User: The target is a C-type lysozyme inhibitor domain-containing protein from Aureimonas, possibly just one domain of it: MYRLFAAAILLAPVAASAAPVELDLPGQVQRTSVAYSCSDGVDRTADYINVGENSLAVVDIDGAPIVFVNVMSGSGARYAARQYVWWSKGDSVTLSDEMKTDDAPVTCTQKKA

The starting binder is a nanobody, numbered sequentially like the target: QVQLVESGGGLVQAGGSLRLSCAASGSTSRILLMGWYRQAPGKQRELVAVIFDSGDTIYADSVEGRSTISSDNAKNTVYLQLSSLKPEDTAVYYCNAQFESRRNDRGSDYYWGQGTQVTVSS

Where does it sit?

Reply: Its CDR2 lies against target strands carrying Trp87, Lys89 and Ser92 to Thr94. CDR3 reaches the target's Asp103 to Thr107, while framework residues meet Trp87 and the loops around Gly74 and Asp102. All structures and binding changes here are computed, and none is confirmed by measurement.

User: Is S54T likely to gain or lose affinity?

Reply: Likely to gain, by prediction. Threonine keeps this CDR2 position's hydrogen bond to target Ser92. Binder Asp56 adds one to the Ser92 backbone, while binder Trp112 loses its bond to the target's Asp102 backbone. The extra methyl may steady the loop. S54T is carried into the best design so far.

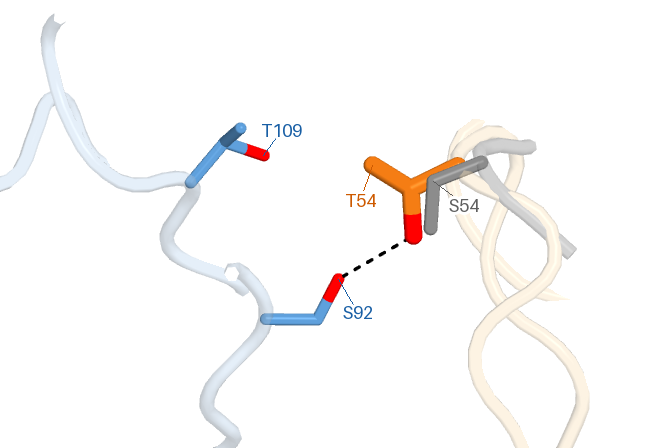
S54T beside target Ser92 and Thr109, with the old side chain gray, the new one orange and target residues blue. Throughout, dashed lines are the polar contacts of just the one model drawn; the discussion ignores those that don't recur across predictions.

User: Does I58F push affinity up or down?

Reply: Down sharply, the prediction says. Ile58 in CDR2 rests against target Trp87 and Lys89, but the mutant has no reliable docked position. A rigid ring may fit poorly where the branched chain sits.

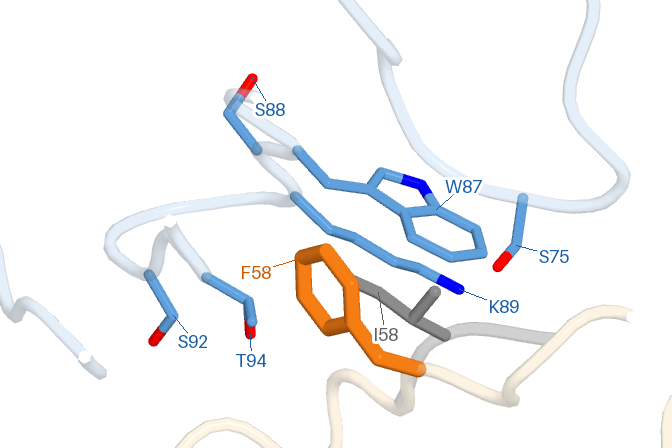
I58F with target Ser75, Trp87, Lys89 and Ser92.

User: Is F52T an upgrade?

Reply: No, a large predicted downgrade. Phe52 in CDR2 covers target Ser92, Val93, Thr94 and Thr107. Threonine is probably too small to span that surface, and the complex cannot be modelled with confidence.

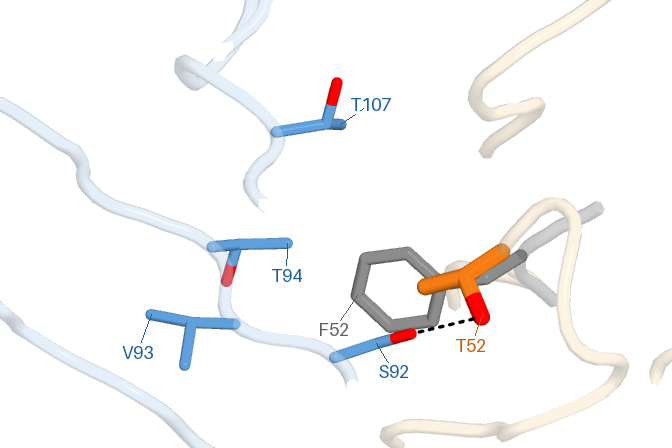
F52T with target Ser92, Val93, Thr94 and Thr107.

User: Would D56N gain or lose affinity?

Reply: It is expected to lose a great deal. Asp56 in CDR2 lies against target Lys89 and Ser92, hydrogen bonding to the Ser92 side chain and the backbone of Asp91 and Ser92. Asparagine yields no trustworthy complex despite its similar size, suggesting that the charge or the paired acceptor oxygens matter.

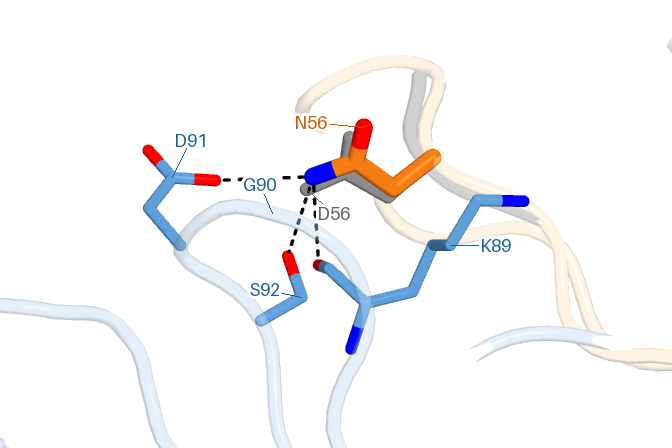
D56N with target Lys89, Gly90, Asp91 and Ser92.

User: Which way does Y110V move affinity?

Reply: Down, as modelled. Tyr110 in CDR3 lies along target Asp103, Ala104 and Pro105, whereas valine reaches only Ala104. Binder Arg45 also loses its salt bridge to target Asp102. Binder Tyr37, Gln44 and Ser108 gain contacts with target Pro105, Thr101 and Ser39 respectively, apparently too little to compensate.

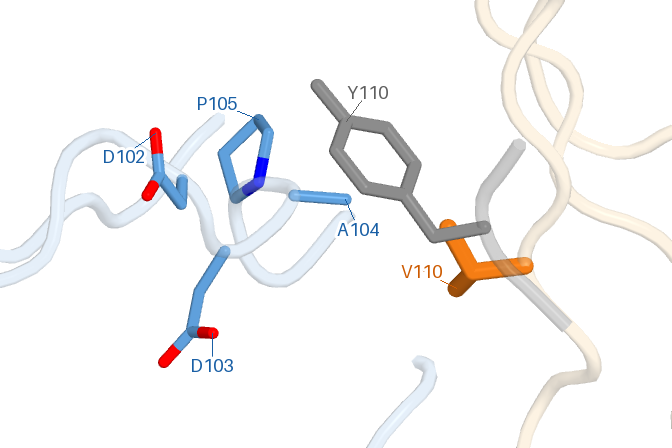
Y110V with target Asp102, Asp103, Ala104 and Pro105.

User: Is D56Q an improvement?

Reply: No, a major predicted setback, with no dependable binding arrangement. Glutamine is neutral and longer than aspartate, so it probably cannot reproduce the close hydrogen bonds to target Asp91 and Ser92.

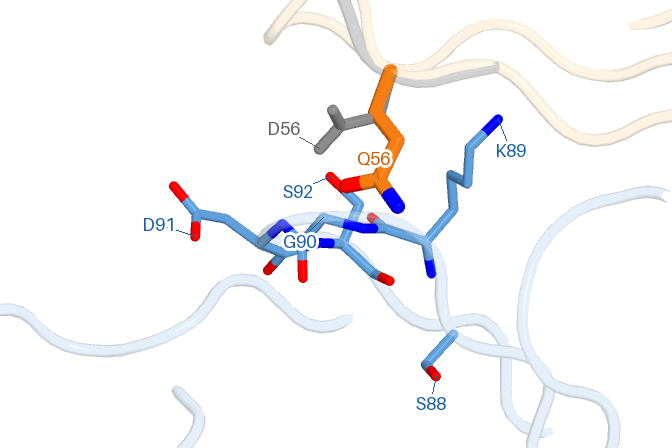
D56Q laid onto the earlier design's pose, with target Ser88 through Ser92.

User: Assess whether Q98G gains or loses affinity.

Reply: A heavy loss is predicted. Gln98 in CDR3 hydrogen bonds to target Thr107 and the Pro105 backbone. Glycine has no side chain to do this and may also loosen the loop. The mutant's placement is uncertain.

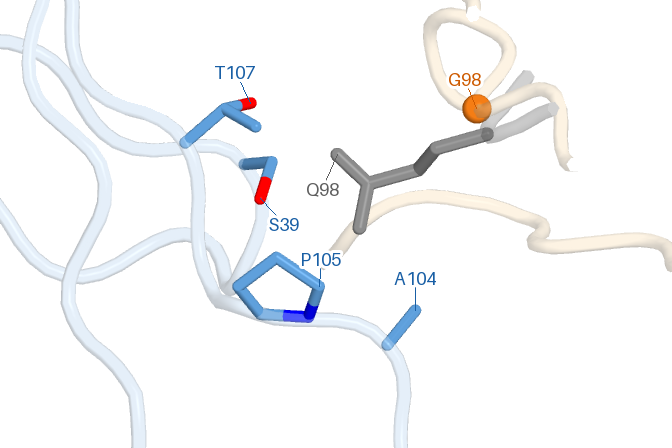
Q98G with target Ser39, Ala104, Pro105 and Thr107.

User: What is your view of F52M, up or down?

Reply: Down, computationally. Methionine keeps the contact with target Ser92 but gives up Val93, Thr94 and Thr107. Binder Asp56 and Ile58 also lose touch with target Lys89, and binder Gln98 loses its bond to Thr107. The flat ring seems to help seat its neighbours.

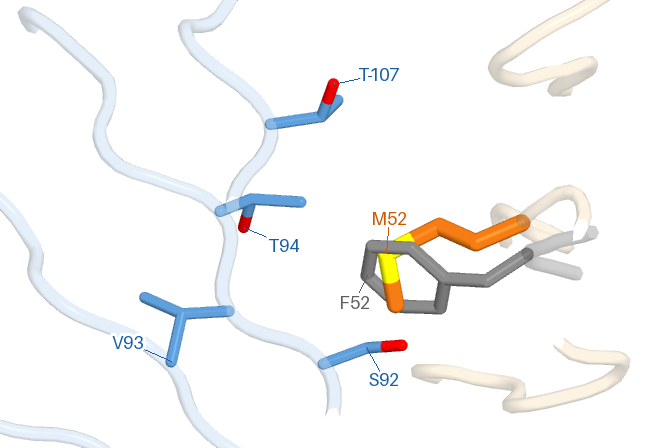
F52M with target Ser92, Val93, Thr94 and Thr107.

User: Does F52L count as an upgrade?

Reply: No, the predicted downgrade is steep, and no convincing complex emerges. Leucine is hydrophobic but lacks the ring's broad face, so hydrophobicity alone appears insufficient over target Ser92 to Thr94.

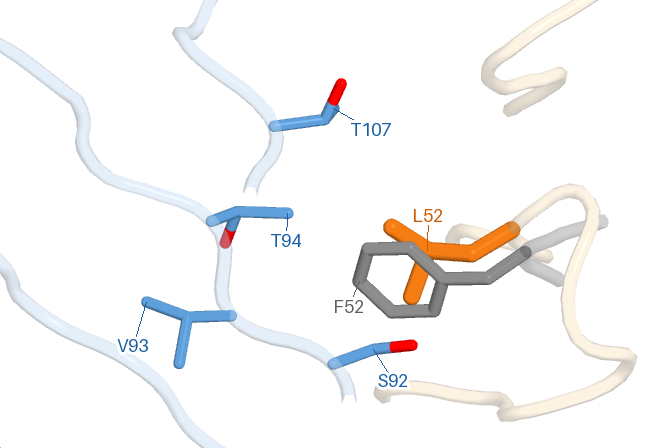
F52L with target Ser92, Val93, Thr94 and Thr107.

User: Is I58G likely to gain affinity or lose it?

Reply: It is predicted to lose much of it. Glycine removes the side chain that meets target Trp87 and Lys89, and the docking becomes unreliable. With phenylalanine also faring badly, this spot seems to need both bulk and a particular shape.

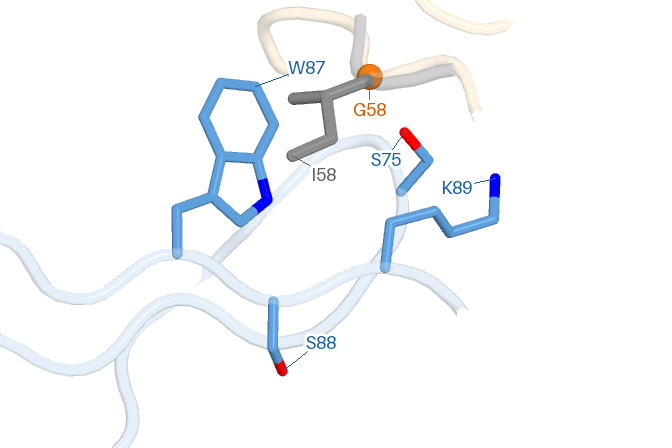
I58G with target Ser75, Trp87, Ser88 and Lys89.

User: Does D56H send affinity up or down?

Reply: Far down, by the prediction, with no well-defined complex. Histidine can hydrogen bond, but its larger, mostly neutral ring probably cannot replace aspartate against the target's Asp91 and Ser92 backbone.

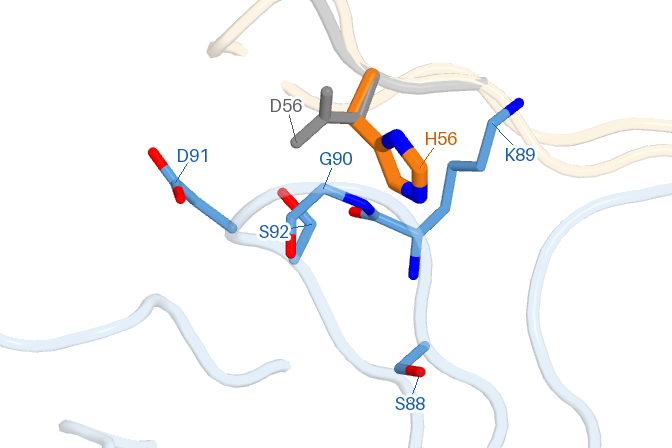
D56H laid onto the earlier design's pose, with target Ser88 through Ser92.

User: Is L32V a step up?

Reply: No, a predicted step down. Leu32 in CDR1 only grazes target Ser39 and Thr107, and the shorter valine makes no lasting contact. Such light contacts do not fully explain the drop.

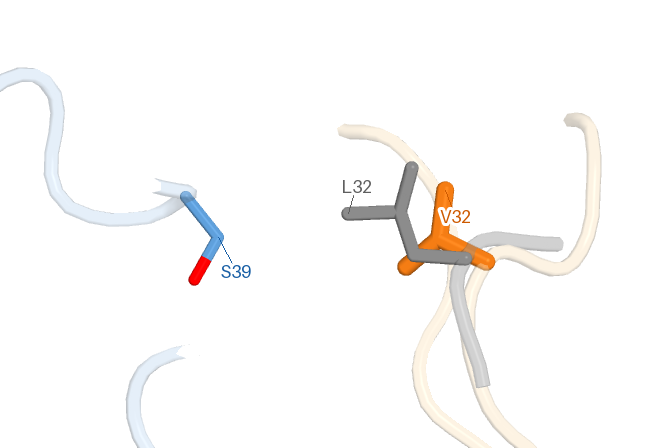
L32V beside target Ser39.

User: Should E100R gain or lose affinity?

Reply: A large gain is predicted. Glu100 in CDR3 has no stable target contact, and arginine merely brushes target Ser39. The main change is at binder Arg106, which now nestles against target Gly41, hydrogen bonds with it backbone to backbone, and forms a salt bridge with target Asp43. Reversing the charge may reposition CDR3 or ease its approach to this acidic patch. E100R joins S54T in the best design so far.

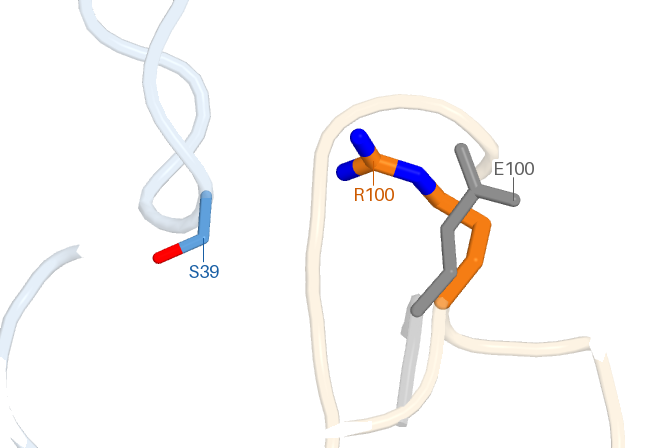
E100R beside target Ser39.

User: Where does Q98V take affinity?

Reply: Well down, in the model. Gln98 now hydrogen bonds to target Ser39 as well as Thr107 and the Pro105 backbone. Valine's side chain forms no such bonds and only skims Ala104, Pro105 and Thr107. Binder Leu47 also parts from target Trp87. As with glycine, the missing amide is a plausible cause.

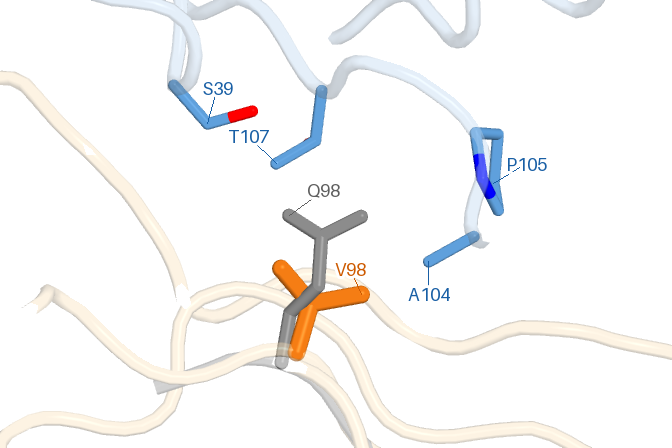
Q98V with target Ser39, Ala104, Pro105 and Thr107.

User: Is D56Y an upgrade?

Reply: No, a severe predicted downgrade, with no credible placement on the target. Tyrosine puts a bulky, neutral ring where a small carboxylate bonds to target Asp91 and Ser92. Like the other substitutions here, it removes the negative charge.

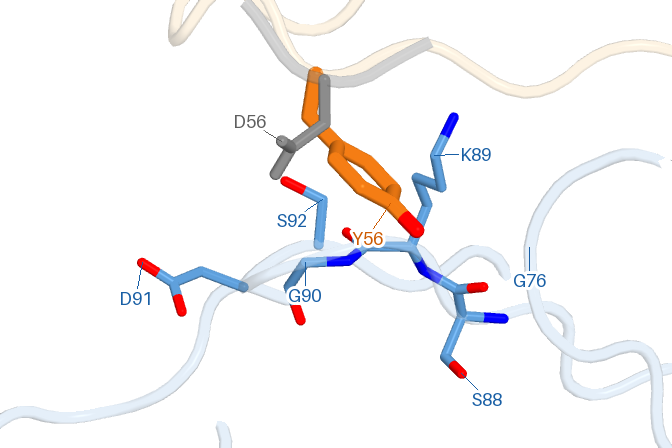
D56Y laid onto the earlier design's pose, with target Gly76 and Ser88 through Ser92.

User: Is F52G likely to gain or lose?

Reply: Likely to lose heavily, as computed. Glycine offers nothing to cover target Ser92, Val93, Thr94 and Thr107, and the binding position is left in doubt. This again suggests that the ring is an anchor.

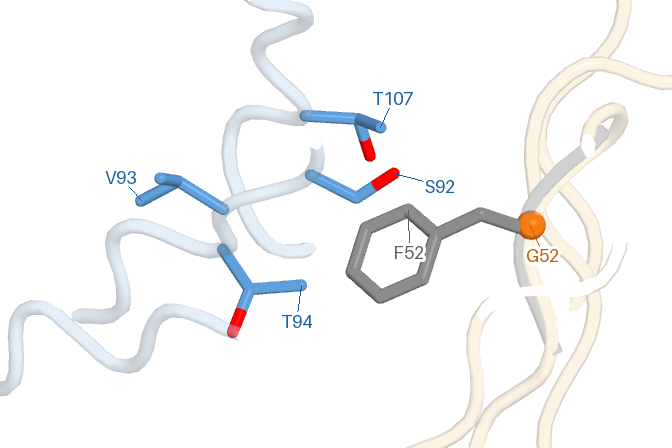
F52G laid onto the earlier design's pose, with target Ser92, Val93, Thr94 and Thr107.

User: Which design is best overall?

Reply: S54T/E100R, which has a confidently modelled interface and is predicted to bind far better than the starting nanobody: QVQLVESGGGLVQAGGSLRLSCAASGSTSRILLMGWYRQAPGKQRELVAVIFDTGDTIYADSVEGRSTISSDNAKNTVYLQLSSLKPEDTAVYYCNAQFRSRRNDRGSDYYWGQGTQVTVSS

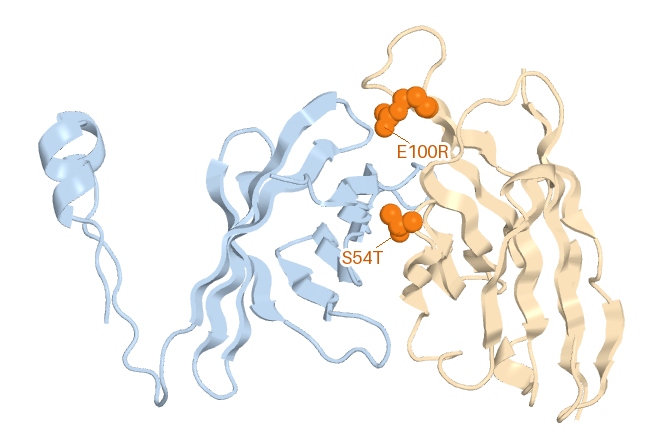
The final complex, with the target pale blue, the binder pale orange and the S54T/E100R side chains as orange spheres.

User: What does this target want from a binder?

Reply: In CDR2, the predictions favor an aromatic ring at 52 across target Ser92 to Thr94 and Thr107, aspartate at 56 against Asp91 and Ser92, and isoleucine at 58 against Trp87 and Lys89. Threonine is preferred to serine at 54.

In CDR3, they favor glutamine at 98 for hydrogen bonding and tyrosine at 110 along the target's Asp103 loop. Arginine is preferred to glutamate at 100, apparently because it lets binder Arg106 reach target Gly41 and Asp43. Framework Arg45 supplies another salt bridge, to target Asp102, though no mutant tests either partner arginine, 45 or 106, directly.

They argue against losing the ring at 52 or 110, the carboxylate at 56 or the amide at 98, against phenylalanine or glycine at 58, and against shortening Leu32 to valine.